Nanobody design against an MSMEG_0570 family protein

The target was an MSMEG_0570 family nitrogen starvation response protein from Methylophilaceae, possibly a single domain of it. The site was a set of strands and an adjoining helical surface, approached by a 123-residue nanobody (VHH).

Target sequence: MPSVYFNVVWPDESRSQCYSPSTVIKQFLVEGESYEVDVFMEKVREGLAQASEKVRAKYGYSCSAAADQLKTIEDLVAKGNFPKGSKILIRRITENDL

Starting nanobody: QVQLQESGGGLVQAGGSLRLSCTASGRTSSIGVMGWFRQAPGKDREFVAAIWWNNGITDNAGSVKGRFTISRDNAKNTVYLQMNSLKPEDTAVYYCAAEDNFGVITRKNSHYWGQGTQVTVSS

Predicted structure:
Amino acid sequence: MPSVYFNVVWPDESRSQCYSPSTVIKQFLVEGESYEVDVFMEKVREGLAQASEKVRAKYGYSCSAAADQLKTIEDLVAKGNFPKGSKILIRRITENDL
Amino acid sequence: QVQLQESGGGLVQAGGSLRLSCTASGRTSSIGVMGWFRQAPGKDREFVAAIWWNNGITDNAGSVKGRFTISRDNAKNTVYLQMNSLKPEDTAVYYCAAEDNFGVITRKNSHYWGQGTQVTVSS
Repeated sequence: MPSVYFNVVWPDESRSQCYSPSTVIKQFLVEGESYEVDVFMEKVREGLAQASEKVRAKYGYSCSAAADQLKTIEDLVAKGNFPKGSKILIRRITENDL
Repeated sequence: QVQLQESGGGLVQAGGSLRLSCTASGRTSSIGVMGWFRQAPGKDREFVAAIWWNNGITDNAGSVKGRFTISRDNAKNTVYLQMNSLKPEDTAVYYCAAEDNFGVITRKNSHYWGQGTQVTVSS
């Protein structure tokens, strides 16, 4: 099951390369789409939760990578003080080969 | 921990080209992204381009798309900004920035910055 990077442009033009342990995140985020910050947070919380569950179901162990990524994103949004209604762009989604 | 050194700035006529370099030294194994910002007189620092170490993905600001290309030389811990079709509005101090893996590269809060190199484009 490939992992993915998703590259994000934040409302202040800052950039992150974020990680999901499963391609299931692609069911929630679409390359080239923009989302209001609250909508993005709803999608990324659910997408990373499902990615974590897919790893556990397939390999039989807990993976902290999804939880760590979510915490990093939450901290960034909390510190960013982004204007209400501002948008996040999903710049690229790239699958990692095994 | 990480030091960034820019070079390659200078004076160039409109329509000309220039290549900036930024070399990282020190504890470079943790770097996940390097890029360029610029600041023109009286304006805020703005994003120009970045390259991600994990998978080589690049990103450019819309204002320089098609004119500027970021690339890297892993053996030299160096990124390059090839600037073509230069315009007077490209005149600025260009800053190299770097951030740790999974960090955020930002115009204000990136972890590592160079000292800046002046690019001046005359009409």

Numbering runs sequentially along each chain and follows no antibody scheme. The site included the target's strand residues Tyr5, Ser14 to Gln17, Arg91 and Arg92, with Thr72 and Leu76 on the helical side. Each design was made from, and compared with, the best one so far, called the reference. All structures and binding effects here are computed estimates that experiments would have to confirm.

The first swap was V104P, in the binder's CDR3, where valine rested against the target's Leu76. It was predicted to strengthen binding, and this design became the reference. Proline kept the Leu76 contact, although the binder's Phe102 and Ile105 lost their packing against the target's Tyr5 and Arg15, respectively. Proline restricts the backbone, so it may have held the loop in a suitable shape while still offering a small nonpolar surface.

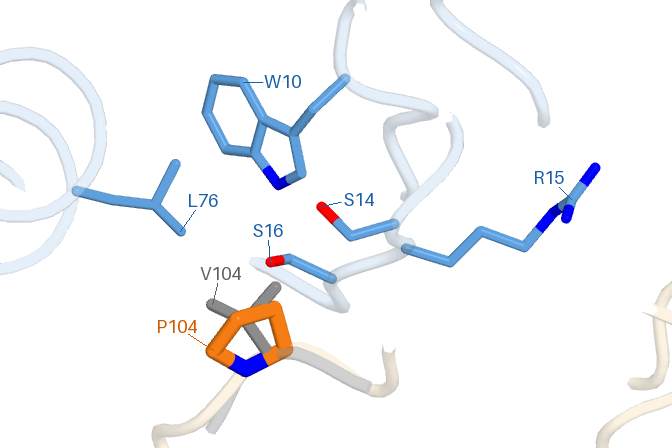
V104P, with the old side chain in gray, the new one in orange, and the target's Trp10, Ser14, Arg15, Ser16 and Leu76 in blue. Throughout, dashed lines are the polar contacts of just the one model drawn; a bond that most other predictions lack is treated as absent in the text.

Next door in CDR3, G103P replaced a glycine that had no steady contact with the target. The calculation disfavored it, and glycine stayed. The new proline also made no lasting contact, while the binder's Pro104 gained one with the target's Ser14. The contacts did not explain the loss, though consecutive prolines may have constrained this version of the loop awkwardly.

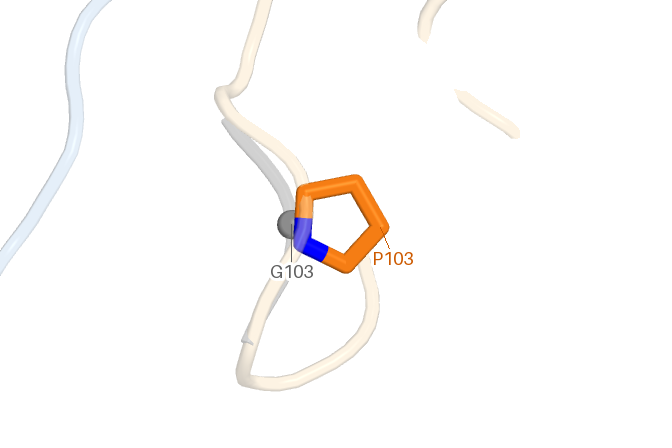
G103P, with no target residue close enough to be drawn.

F102I changed a CDR3 phenylalanine that only grazed the target's Thr72 in the reference. Predicted binding was about the same, so the swap was not kept. Isoleucine sat more firmly against Thr72, suggesting that either hydrophobic side chain could serve here.

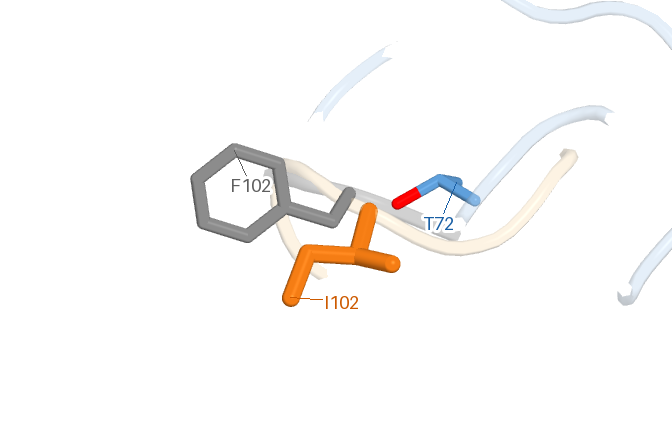
F102I beside the target's Thr72.

With P104I, the binder's proline lying against the target's Leu76 became isoleucine. The modelled interface deteriorated sharply. Isoleucine still reached Leu76, and the binder's Asn54 gained a hydrogen bond to the target's Tyr5. Hydrophobic contact alone was apparently not enough, and the loop may have depended on the proline ring.

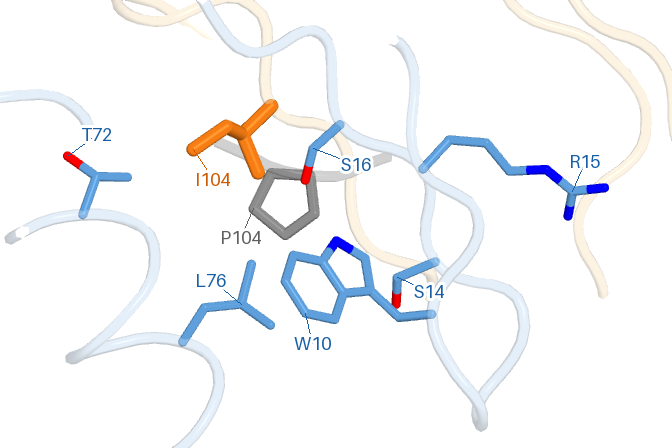
P104I among the target's Trp10, Ser14, Arg15, Ser16, Thr72 and Leu76.

P104L tried leucine at the same contact with the target's Leu76. This was predicted to weaken binding greatly. The contact survived again, and since leucine lacks isoleucine's branch next to the backbone, that branch was unlikely to be the whole problem. Both side chains are bulkier than proline and give up its backbone constraint.

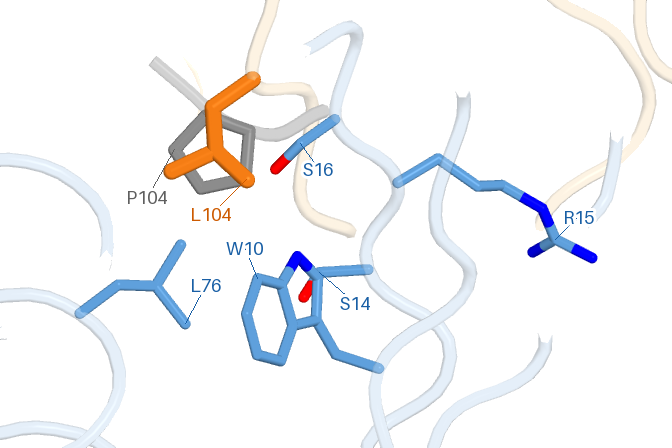
P104L with the target's Trp10, Ser14, Arg15, Ser16 and Leu76.

In CDR2, N54Q lengthened an asparagine that lay against the target's Tyr5. The calculation was essentially indifferent, and the reference stood. Glutamine only brushed the target's Tyr5 and Gln17, so close packing at this position seemed to contribute little.

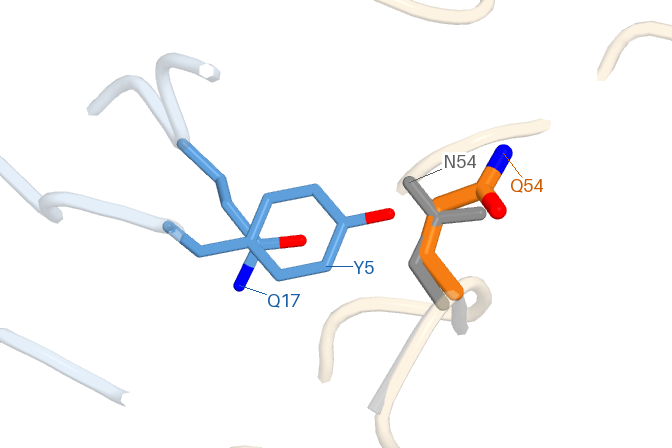
N54Q near the target's Tyr5 and Gln17.

D59F replaced a CDR2 aspartate that formed salt bridges with the target's Arg15 and Arg91 and also rested against Arg91. The swap was strongly disfavored by the calculation. The nanobody could no longer be placed reliably, so no new contacts could be read. A neutral aromatic ring cannot balance the charge of the arginines, which was the likely cause.

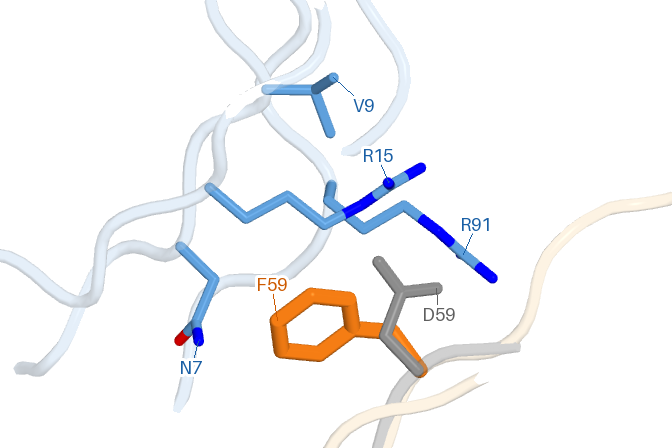
D59F laid onto the earlier design's pose, with the target's Asn7, Val9, Arg15 and Arg91.

N55D put a negative charge on a CDR2 residue that touched the target's Tyr5 and hydrogen-bonded to its Gln17. Binding was predicted to weaken. The pose shifted, leaving aspartate only loosely near the target's Asn7, Arg92 and Thr94. The binder's Trp52 picked up the target's Asn7, Val9 and Arg91, while its Thr106 left the target's Ser14. Aspartate has nearly the same shape as asparagine but no side-chain hydrogen-bond donor, and the lost link to Gln17 may have let the nanobody slide.

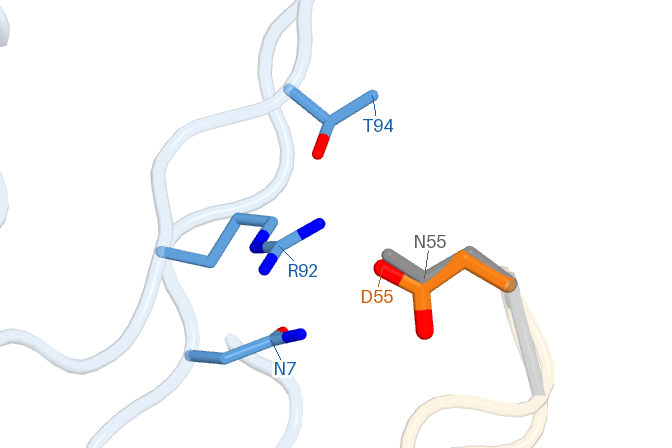
N55D with the old binder laid onto the new pose, showing the target's Asn7, Arg92 and Thr94.

W52L shrank the CDR2 tryptophan that lay across the target's Arg15, Ser16 and Gln17. Here the modelled interface deteriorated severely, and no dependable binding arrangement emerged. The broad, flat indole probably covered this stretch of strand in a way the smaller leucine could not.

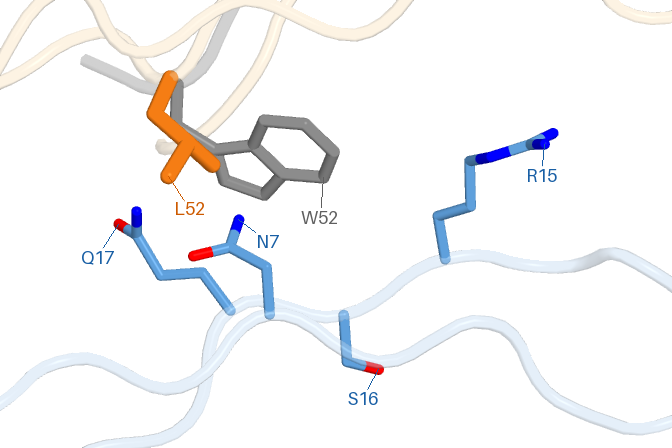
W52L laid onto the earlier design's pose, with the target's Asn7, Arg15, Ser16 and Gln17.

D59N exchanged the binder's aspartate, paired with the target's Arg15 and Arg91, for its amide counterpart. A large loss of binding was predicted, and the position of the nanobody became uncertain. Because asparagine preserves size and polarity, this result pointed to the negative charge itself as the important feature.

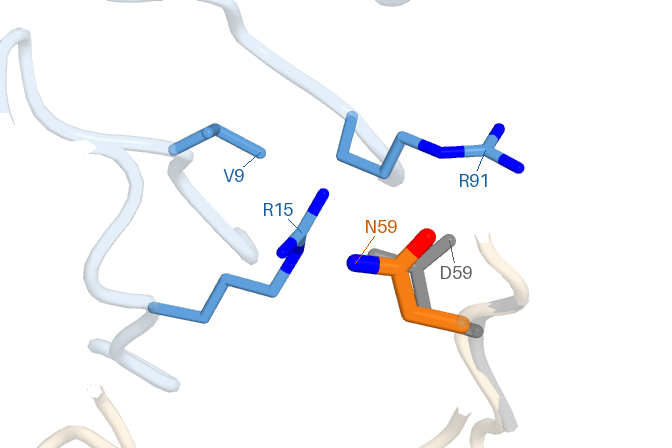
D59N laid onto the earlier design's pose, with the target's Val9, Arg15 and Arg91.

D59Q offered a longer amide in place of the same salt bridges to the target's Arg15 and Arg91. The calculation disfavored it heavily and again gave no trustworthy pose. Extra reach and hydrogen-bonding capacity apparently could not substitute for charge.

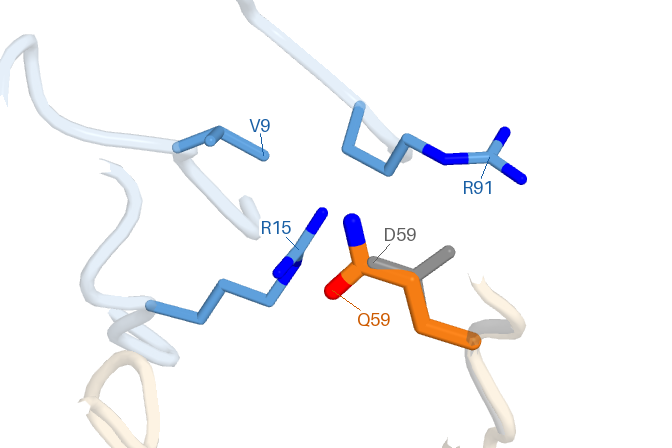
D59Q laid onto the earlier design's pose, with the target's Val9, Arg15 and Arg91.

N54I made the binder's contact with the target's Tyr5 hydrophobic by replacing asparagine with isoleucine. The modelled interface held roughly level, and Asn54 was retained. Isoleucine stayed against Tyr5, and elsewhere the binder's Arg107 gained a hydrogen bond to the backbone of the target's Asp12. Taken with the glutamine result, this suggested a position tolerant of both polar and nonpolar side chains.

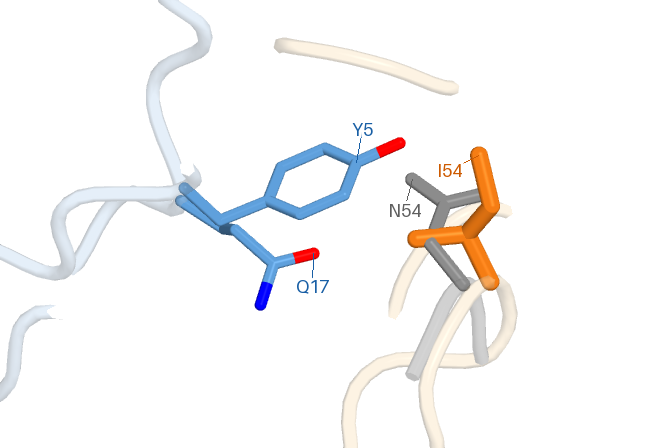
N54I beside the target's Tyr5 and Gln17.

I57R replaced a CDR2 isoleucine that leaned on the target's Arg92. It was predicted to weaken binding substantially. The new arginine brought its positive charge close to that of Arg92, and repulsion was the likely cost. The backbones of the binder's Thr58 and Asn60 gained hydrogen bonds to the target's Arg92 and Arg91, respectively, and its Ile105 settled against the target's Arg15, but these gains did not compensate.

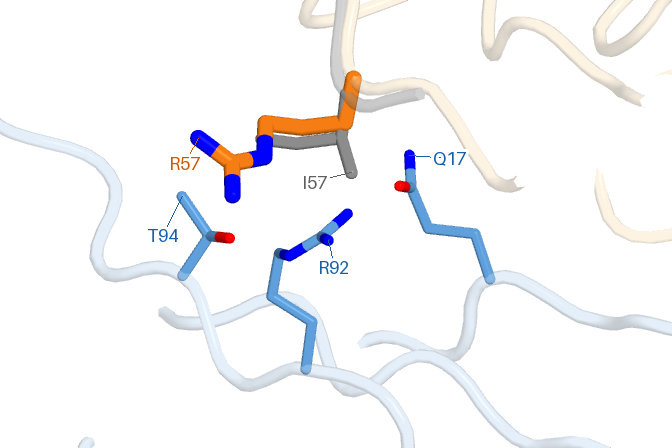
I57R with the target's Gln17, Arg92 and Thr94.

N55Y placed an aromatic ring where the binder's asparagine met the target's Tyr5 and hydrogen-bonded to its Gln17. The calculation came out strongly against it. Tyrosine lay against the target's Tyr5 and Asn96, and the binder's Ile57, Phe102 and Ile105 gained packing with the target's Thr94, Tyr5 and Arg15, respectively. As with aspartate, however, the bond to Gln17 disappeared, suggesting that it mattered more than added surface contact.

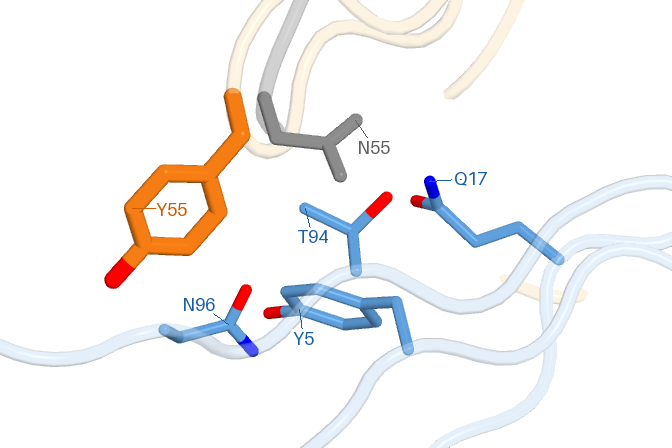
N55Y with the target's Tyr5, Gln17, Thr94 and Asn96.

P104F swapped the CDR3 proline next to the target's Leu76 for phenylalanine. Predicted binding weakened a great deal. The ring reached the target's Ser16 and Thr72 as well as Leu76. The binder's Thr58 backbone also gained a hydrogen bond to the target's Arg92, and its Gly103 formed a backbone pairing with the target's Gln17. Like isoleucine and leucine, phenylalanine may have cost the loop its preferred shape, whatever contacts it added.

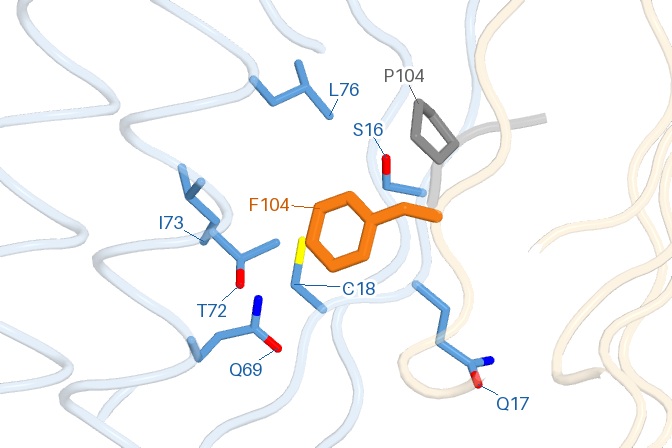
P104F among the target's Ser16, Gln17, Cys18, Gln69, Thr72, Ile73 and Leu76.

G103M added a long, flexible side chain at the CDR3 glycine, which made no lasting target contact. There was no appreciable change in predicted binding, and the reference was kept. Methionine merely skimmed the target's Arg15 and Ser16, so there seemed to be room for a side chain but little for it to grip.

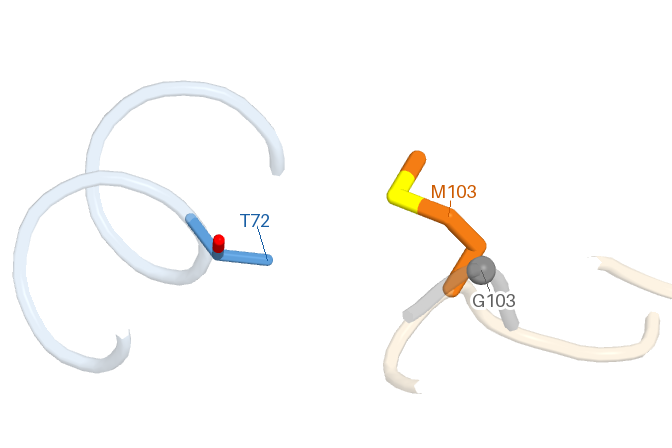
G103M with the target's Thr72.

D59M put methionine in place of the binder's aspartate that bridged to the target's Arg15 and Arg91. The modelled interface deteriorated drastically, with no reliable placement of the nanobody. A flexible nonpolar chain thus fared like the ring and the amides, consistent with a need for negative charge.

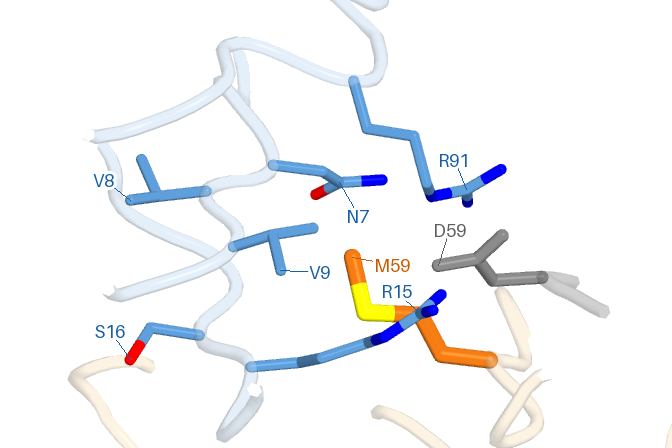
D59M laid onto the earlier design's pose, with the target's Asn7, Val8, Val9, Arg15, Ser16 and Arg91.

T106S removed a methyl group from the CDR3 threonine that rested on the target's Ser14. The calculation favored it, and this design, carrying V104P+T106S, became the reference. Serine kept the same contact, so the contacts did not explain the gain. Losing the branch may have let the loop settle more easily against the strand.

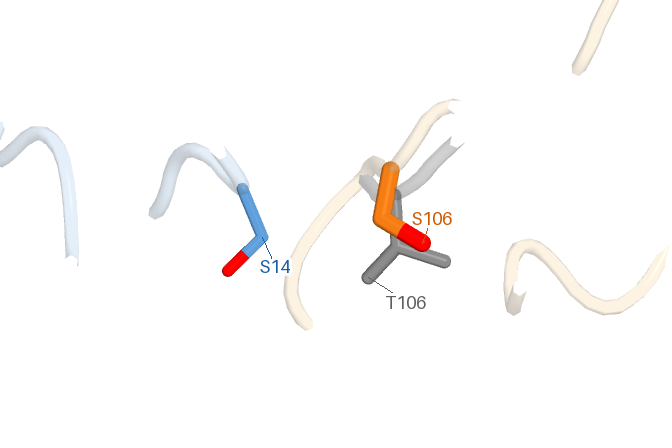
T106S beside the target's Ser14.

G103P was then tried on the new reference, in which the binder's Gly103 lightly touched the target's Arg15. This time it was predicted to strengthen binding and was carried forward. Proline itself held no steady contact, but the binder's Asn101 now lay against the target's Ser16 and hydrogen-bonded to it through the backbone. The binder's Ile57 gained contact with the target's Tyr5 as its Asn54 lost it. The effect was probably indirect, through loop shape. Only T106S distinguished this background from the earlier attempt, suggesting that serine allowed the loop to accommodate consecutive prolines.

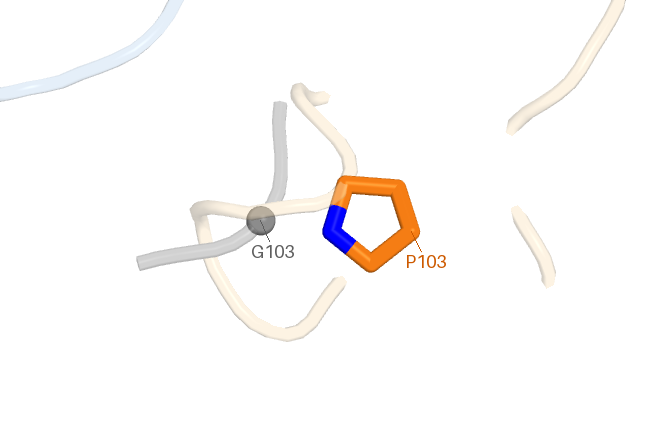
G103P in the Ser106 background, with no target residue near enough to be drawn.

The best design overall carried G103P+V104P+T106S, all in CDR3. It was predicted to bind far better than the starting nanobody, and its interface was modelled with confidence.

Final nanobody: QVQLQESGGGLVQAGGSLRLSCTASGRTSSIGVMGWFRQAPGKDREFVAAIWWNNGITDNAGSVKGRFTISRDNAKNTVYLQMNSLKPEDTAVYYCAAEDNFPPISRKNSHYWGQGTQVTVSS

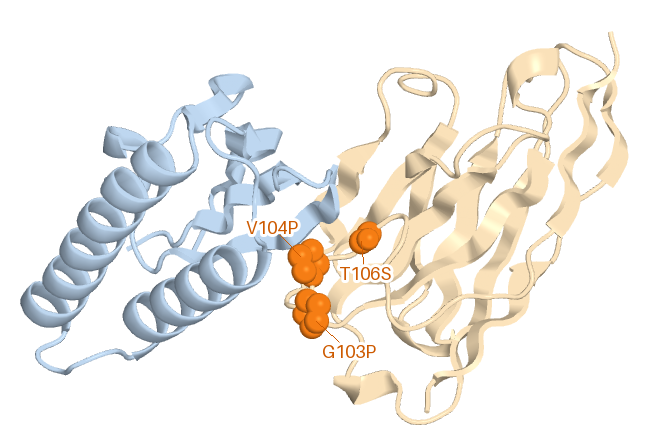
The whole final complex, with the target in pale blue, the binder in pale orange and the side chains that differ from the start as orange spheres.

For this target, the predictions favored a CDR2 that matched the strands and their arginines. The binder's position 59 called for aspartate, whose negative charge paired with the target's Arg15 and Arg91. Position 52 favored the broad tryptophan over the target's Arg15 to Gln17, position 55 an asparagine bonded to Gln17, and position 57 the uncharged isoleucine beside Arg92. Position 54 was tolerant.

In CDR3, the predictions favored a constrained loop. In the final model the binder's Pro104 nestled against the target's Trp10, Ser14, Arg15 and Leu76, and its Phe102 met Trp10, Ser16, Thr72 and Leu76. A small serine suited position 106, and proline at 103 was favored only alongside it. The binder's Phe47, Asn101, Ile105 and Arg107 also contacted the target, the last through a salt bridge with Glu13, but were never varied. The changes to avoid, by these calculations, were neutralizing position 59, shrinking 52, giving up the hydrogen bond at 55, putting a positive charge at 57, and replacing the proline at 104 with a larger hydrophobic residue.